# Shaping a minibinder against ribosomal protein bL21

Our target is bL21, a protein of the large subunit of the bacterial ribosome.

Here is its sequence: MYAVIKTGGKQYKVSVGQKLKIEQIPADIDSQIVLEEVLMVADGEQVSVGAPLVAGASVKVTVVAHGRGEKVRIFKMRRRKHYQKHQGHRQNYTEVRIDEISK

And here is our starting design, a helical minibinder of 76 residues: GEEEEEEEEEEEERNREYRFVADTLIEMLEEYARKKGYHSRAVRNILRALKKVARLIKSPEVRREIRRVVRAYENQ

Here is the predicted structure of the unmutated complex.
Amino acid sequence: MYAVIKTGGKQYKVSVGQKLKIEQIPADIDSQIVLEEVLMVADGEQVSVGAPLVAGASVKVTVVAHGRGEKVRIFKMRRRKHYQKHQGHRQNYTEVRIDEISK
Amino acid sequence: GEEEEEEEEEEEERNREYRFVADTLIEMLEEYARKKGYHSRAVRNILRALKKVARLIKSPEVRREIRRVVRAYENQ
């Protein structure tokens, strides 16, 4: 059973038991959050596609950790205004575990 | 104007969302055709879902790509 969810402006393919890093959410470690923006659910042979969201679907996740994916901040500071649209060198993430996919 | 830019950004975001869904469905299609057969109910259901997604995608190029995949599997 899989779902495609949208959170933080990004899409993720998820399945129960999976851990993944998503855009940071302001929730405490070990708390459970319900993600309601579900774009598709595949349950066995049945597939539901949202237009844009699958009505009544949700995904429950548990927050495992928060972190920062340090990656690219090599850009010059004197051009801060010029390269700010590049940037997002502070990519904060939240790692979650998928507990349940409901449809 | 501001409304046009906002509308364009929302359209692009929605297009990315549907494209992600289509890519996921195509991956499933390859697996299910191998495991259950090209004429199975599972494959037919995925193809139907892909056709729905193709109608929702605004880019003609992406829509044609999806429909080409659907046609290839329907002709097996």
């Amino acid at each position: 059973m899989y779902a495609v969810i949208k959170t933080g402006g990004k899409q993720y393919k998820v399945s129960v038991g999976q851990k993944l890093k998503i855009e940071q959410i302001p929730a405490d470690i070990d708390s459970q959050i319900v993600l309601e923006e579900v774009l598709m659910v595949a349950d066995g042979e049945q597939v539901s596609v949202g237009a844009p969201l699958v009505a009544g679907a949700s995904v429950k996740v548990t927050v495992v950790a928060h972190g920062r994916g340090e990656k690219v901040r090599i850009f010059k500071m004197r051009r801060r205004k010029h390269y700010q649209k590049h940037q997002g060198h502070r990519q904060n993430y939240t790692e979650v575990r998928i507990d349940e996919i409901s449809k | 104007g501001e409304e046009e830019e906002e509308e364009e950004e929302e359209e692009e975001e929605r297009n990315r969302e549907y494209r992600f869904v289509a890519d996921t469905l195509i991956e499933m299609l390859e697996e299910y055709a191998r495991k259950k057969g090209y004429h199975s109910r599972a494959v037919r259901n995925i193809l139907r879902a892909l056709k729905k997604v193709a109608r929702l995608i605004k880019s003609p190029e992406v829509r044609r790509e999806i429909r080409r995949v659907v046609r290839a599997y329907e002709n097996q």

The site lies mostly on the target's strands. It offers nonpolar side chains at V4, L39, M40, V47 and V49, positive charges at K6 and K13, and loops bearing E45, A51 and P52. Every structure and outcome we discuss is computed, and none is measured.

Each step makes replacements in the binder and is compared with the baseline, the best design so far.

## The first helix and the target's strands

We begin with E2G, E13R, Y18F and P60E. Binder E13 forms a salt bridge with target K6, binder Y18 rests on target P52, and the other two make no lasting contact. Predicted affinity is about the same, so we keep the starting design. The bridge disappears, while the phenylalanine reaches target L39 as well as P52. Perhaps the changes offset each other, or neither matters much.

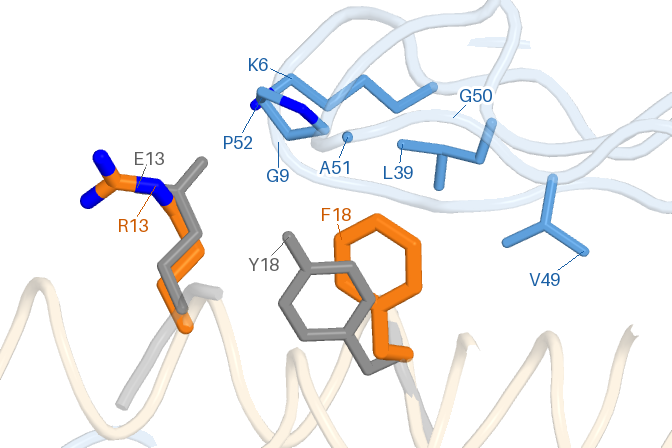
Y18F and E13R near target K6, L39 and P52, with old side chains gray, new ones orange and target residues blue. These views use one predicted model apiece and draw its polar contacts as dashes; the discussion ignores those that don't recur across predictions.

Next come E12R, E13R, T24V and R67M. Only E13, paired with target K6, and T24, against target V4 and K13, start at the interface. Set against the baseline, this variant is predicted to bind better, and all four replacements carry forward. Binder R13 now puts a like charge near target K6, hardly an obvious benefit. Valine keeps threonine's partners while trading a hydroxyl for a methyl, which plausibly suits target V4, though the step doesn't isolate it.

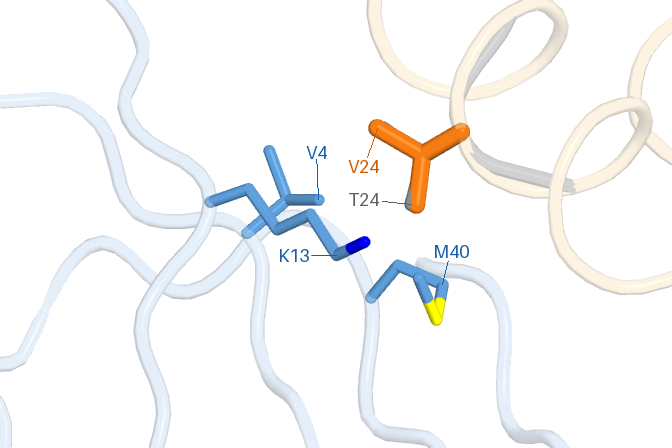
T24V beside target V4, K13 and M40.

Now consider E17Q, V24E, M28F and K52F. Binder E17 bridges to target K6 and lies against Q11 and L39. The valine meets target V4 and K13, the methionine meets Y2 and A42, and the lysine hydrogen-bonds to the backbone of V49. Of the two designs, the better predicted binder is the baseline, by far. Glutamine reduces the bridge to a hydrogen bond, and binder F52 loses the backbone bond. Binder E24 gains a bridge to target K13 and binder F28 reaches target V47, but those gains apparently cannot offset the losses and a charge beside target V4.

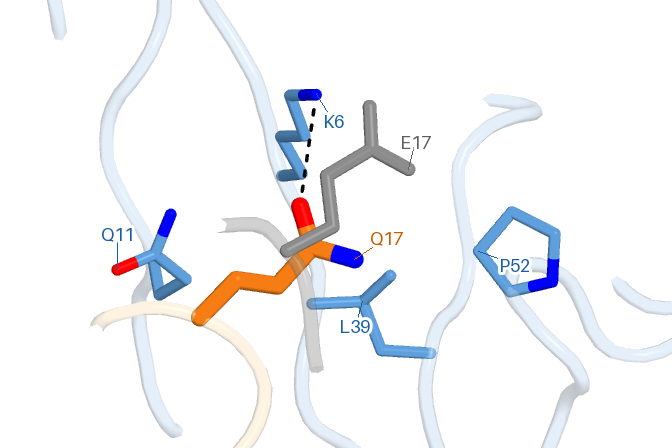
E17Q among target K6, Q11, L39 and P52.

We turn to R13N, R16K, F20L and R41Q. The first two arginines lie near target K6 and Q11 respectively, the phenylalanine covers target V4, Q11 and Y12, and binder R41 pairs with target E45. Predicted affinity falls below the baseline. Leucine keeps the ring's partners, but the bridge to E45 goes and several nonpolar contacts slip, although binder Y32 gains a bond to the backbone of target G44. Either the smaller side chain or the lost bridge could be responsible.

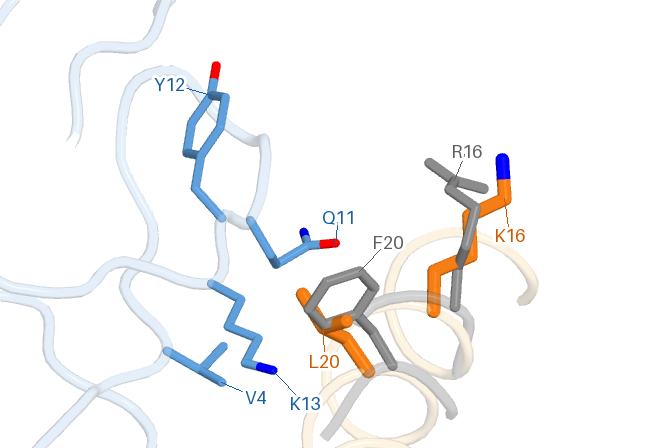
F20L and R16K near target V4, Q11 and Y12, with the old binder laid onto the new pose.

Take F20V, V21I, R41H and N45R. Binder F20 covers target V4, Q11 and Y12, and binder V21 sits among target V4, L39 and M40. Binder R41 and N45 hold target E45 by its charge and its backbone. Against the baseline, modelled binding is far inferior. The new valine reaches only target Q11, isoleucine trades target V4 for V49, and both polar links to E45 vanish. Uncovering V4 while loosening the second helix is a likely explanation.

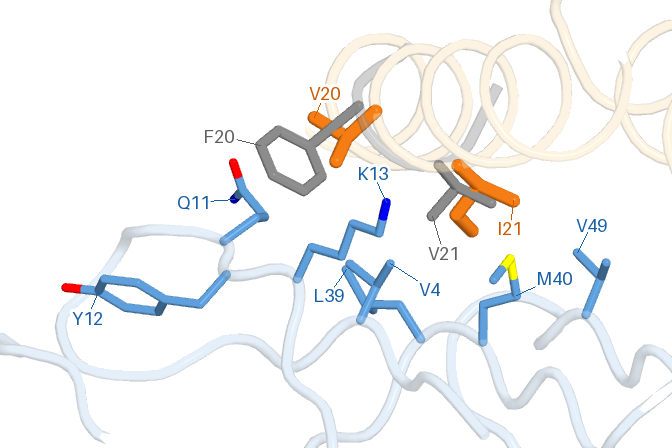
V21I and F20V with target V4, Q11, L39, M40 and V49.

## The binder's periphery and the patch around target V4

Our next pair is N15D and V62L, at positions with no stable hold on the target. Here the better predicted binder is the variant, which becomes the baseline. Neither new residue engages the target, and contacts from binder E17 to target L39 and binder L25 to target M40 drop away. The contacts don't explain this gain.

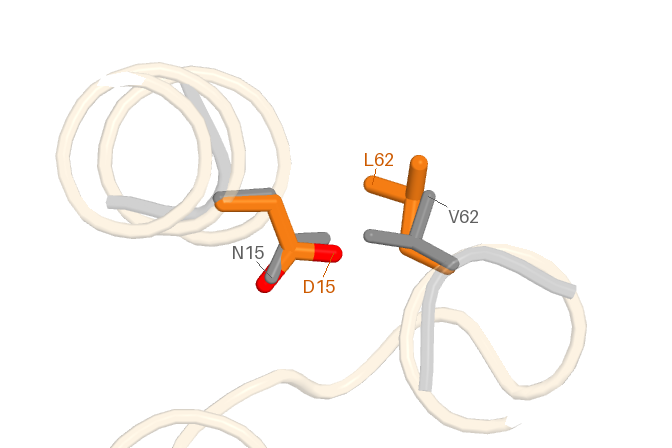
N15D and V62L, with no target residue close enough to draw.

E2S and E9V replace two glutamates that also sit off the interface. Expected affinity is essentially retained, and the baseline stays. The new residues remain unengaged, and although binder L25 regains target M40, the binding seems indifferent to this pair.

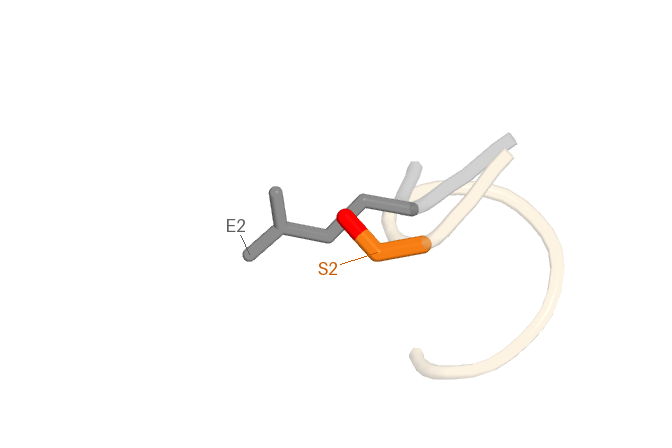
E2S, with no target residue within drawing range.

What about F20W with V24E? The ring lies on target V4, Q11 and Y12, and the valine on target V4, K13 and M40. Compared with the baseline, predicted binding is far weaker. Tryptophan exchanges target Y12 for K13. The glutamate bridges to that lysine, but binder E27 loses its own bridge there, and binder positions 21 and 24 both leave target V4. We may be sacrificing nonpolar packing merely to swap one salt bridge for another.

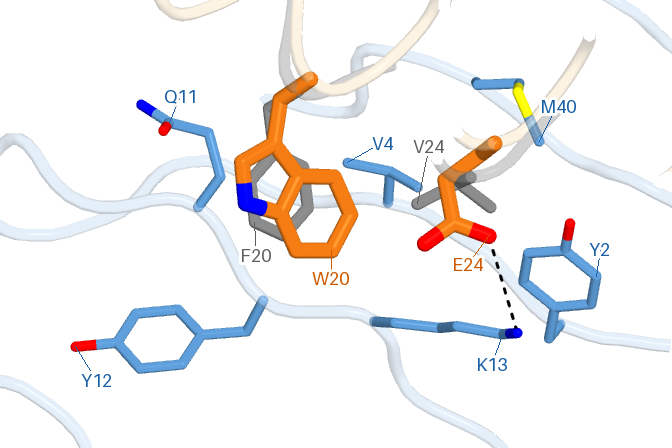
F20W and V24E against target V4, Q11, Y12 and K13.

Then we have E17W and F20T. The glutamate meets target K6 and Q11, and the phenylalanine spans target V4, Q11 and Y12. Between the two designs, the prediction strongly favors the baseline. Tryptophan extends to target L39 and P52 but forfeits the salt bridge to K6. Threonine hydrogen-bonds to target Q11 while letting go of V4 and Y12. The added surface probably cannot replace both the charge pair and the ring.

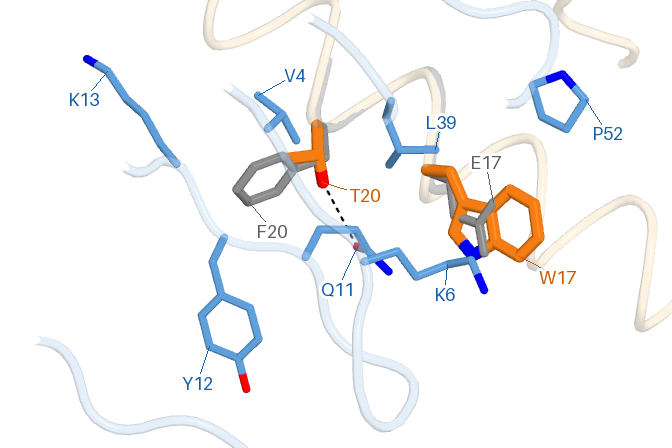
E17W and F20T with target V4, K6, Q11, L39 and P52.

E8M and I57V alter the first helix and a binder loop, where neither residue steadily touches the target. Computed affinity improves, and we carry both forward. The new side chains also stay off the target. Binder L25 returns to target M40, but it did so with E2S and E9V without benefit, so the reason remains unclear.

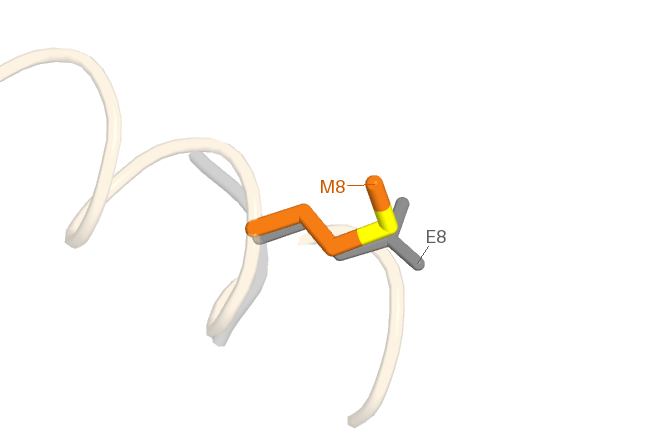
E8M, with no target residue near enough to show.

## Around target K6, K13 and E45

Now E17W is paired with V24Q. The glutamate bridges to target K6 and touches Q11, while the valine rests against target V4 and K13. Set beside the baseline, the variant is predicted to bind less well. Tryptophan again trades the bridge for a wider footprint, glutamine only grazes its neighbors, and binder E27 loses its bridge to target K13. Losing the bridges to both lysines plausibly contributes.

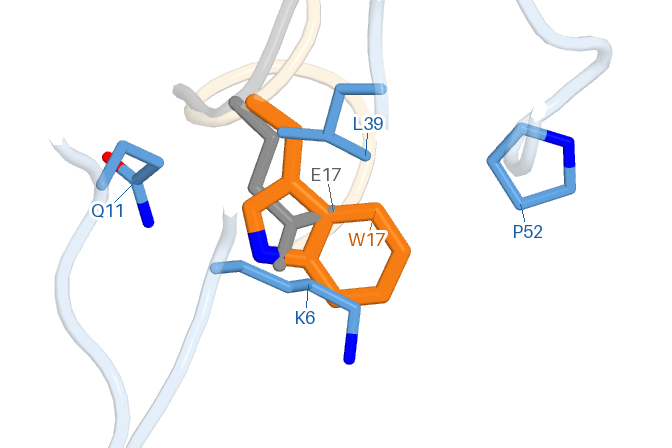
E17W beside target K6, Q11, L39 and P52.

Consider M28W, A42K, N45Y and V53Y. In that order, the old residues touch target A42, lean on target E45, bond to its backbone, and meet target V49. The better predicted binder is the baseline, by a wide margin. Tryptophan adds target V47, but the lysine only skims target G44. Binder positions 45 and 52 lose their bonds to the target's backbone, and a bridge from binder K36 to target E45 breaks. Four larger side chains may be more than this close fit allows.

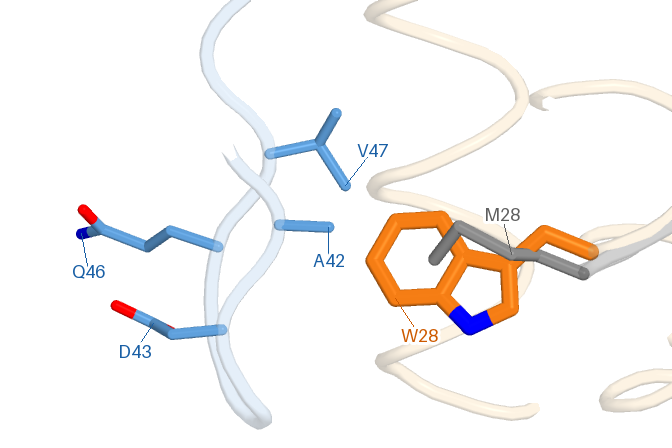
M28W near target A42, Q46 and V47.

Next we try R14W, E17G, K36R and N45H. Binder R14 brushes target P52, binder E17 pairs with target K6, and the other two hold target E45. Predicted affinity drops sharply. Tryptophan settles onto P52 and arginine preserves the bridge to E45, but glycine has no side chain to offer K6, and histidine loses the backbone bond. Those missing links are likely causes, and glycine may also weaken the helix.

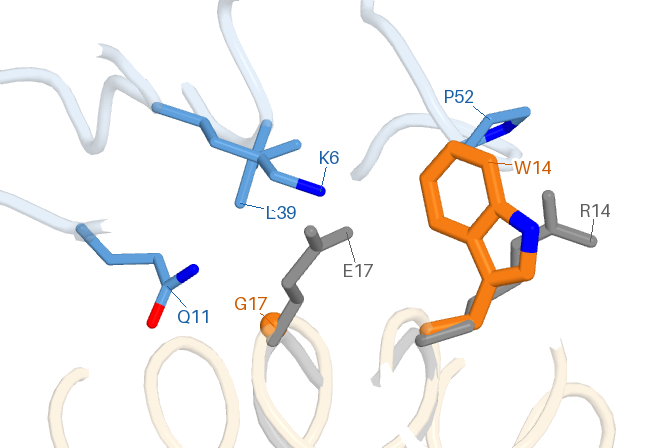
E17G and R14W with target K6, Q11, L39 and P52.

E17I and E27Y replace the glutamates paired with target K6 and K13, respectively. Against the baseline, computed binding is much poorer. Isoleucine lies against target K6, Q11 and L39, tyrosine scarcely reaches K13, and binder Y18 leaves target P52. This suggests that the lysines want opposite charges and that touching them is not enough.

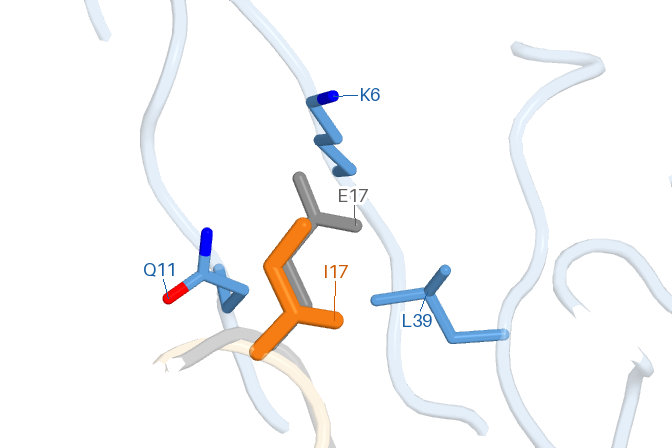
E17I next to target K6, Q11 and L39.

## The target's loops and neighboring strands

With L56G and A72E, we replace a leucine resting on target A51 and an alanine outside the interface. Of variant and baseline, neither is predicted to bind appreciably better, so the baseline stands. Neither new residue holds the target, while binder V24 picks up target M40. The contact with A51 looks dispensable.

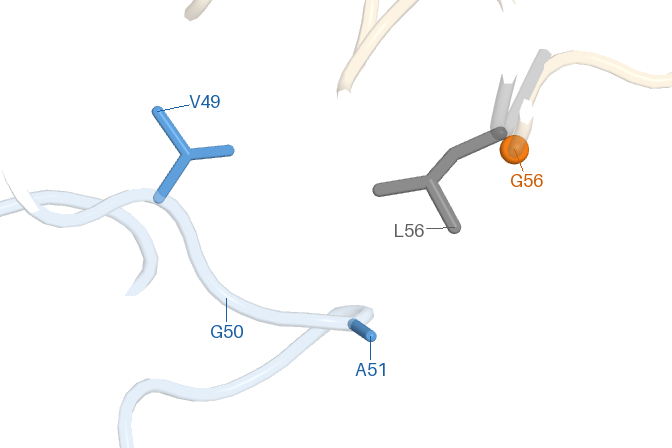
L56G beside target V49, G50 and A51.

Now take F20L with A42Y. The phenylalanine covers target V4, Q11 and Y12, and the alanine sits against target E45. Modelled affinity is greatly diminished. Leucine loses target Y12, and tyrosine spreads over target G44 and E45 as binder K36 loses its bridge. Thinner packing and a crowded loop could both contribute.

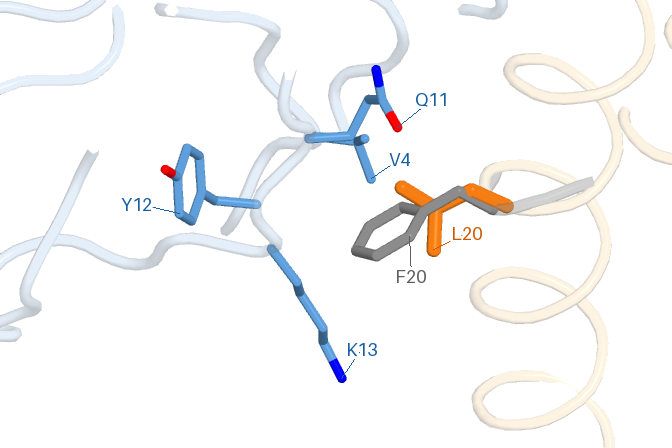
F20L against target V4, Q11, Y12 and K13.

R12E, R13E, V24T and V57I each restore a starting residue. Of the four, only binder V24 has steady partners, target V4 and K13. Set against the baseline, predicted binding is far inferior. Threonine keeps those partners and adds target M40, binder E13 just brushes target K6, and the others stay clear. The contacts hardly explain so large a drop. A hydroxyl in a nonpolar patch may be costly, as may the added negative charge on an already acidic stretch of helix.

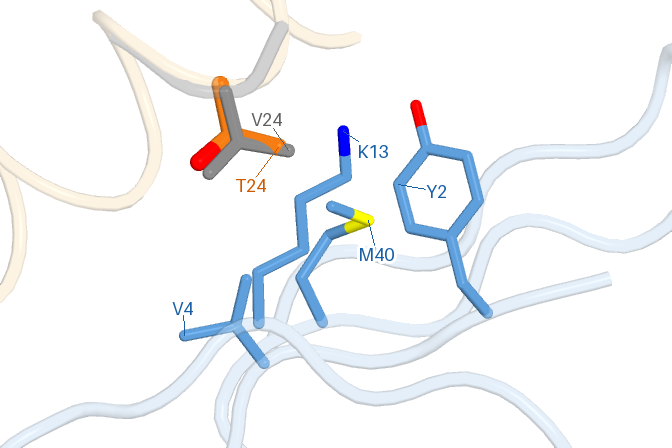
V24T among target Y2, V4, K13 and M40.

## The interface as a whole

The best design overall is the baseline reached with E8M and I57V, which also carries E12R, E13R, N15D, T24V, V62L and R67M. It is predicted to bind far better than the start, with a confidently modelled interface.

Here is its sequence: GEEEEEEMEEERRRDREYRFVADVLIEMLEEYARKKGYHSRAVRNILRALKKVARLVKSPELRREIMRVVRAYENQ

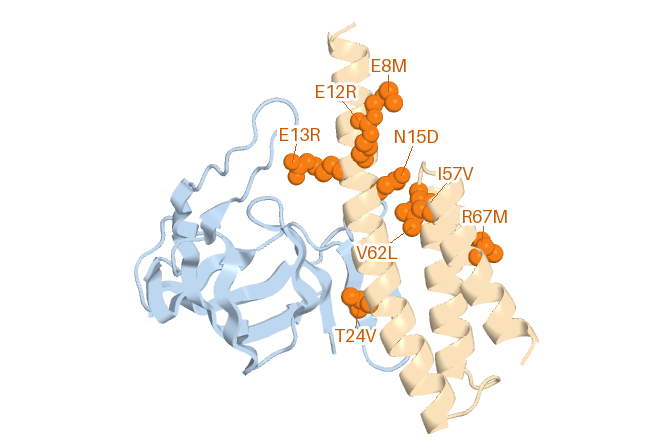
The whole final complex, with the target pale blue, the binder pale orange and side chains that differ from the start as orange spheres.

So what does this target want? Our replacements always come in groups, so each preference is an inference. On the binder's first helix, the predictions favor a nonpolar center: phenylalanine at 20 over target V4, Q11 and Y12, and compact valines at 21 and 24 around target V4. Binder Y18, L25 and M28 extend that surface to target P52, M40 and A42. On either side of the center, they favor glutamates at 17 and 27, facing target K6 and K13.

Toward the target's loops, they favor a positive residue that can reach target E45, a small one at binder position 42, and binder N45 and K52 bonding to the target's backbone. Binder A49 and V53 supply modest nonpolar side chains against target V47 and V49, while binder L56 appears optional.

The predictions disfavor designs that put polar residues at 24, replace the phenylalanine at 20, give up the charge at 17, or crowd the loop around target E45. They also reward some changes away from the interface, for reasons the contacts don't reveal.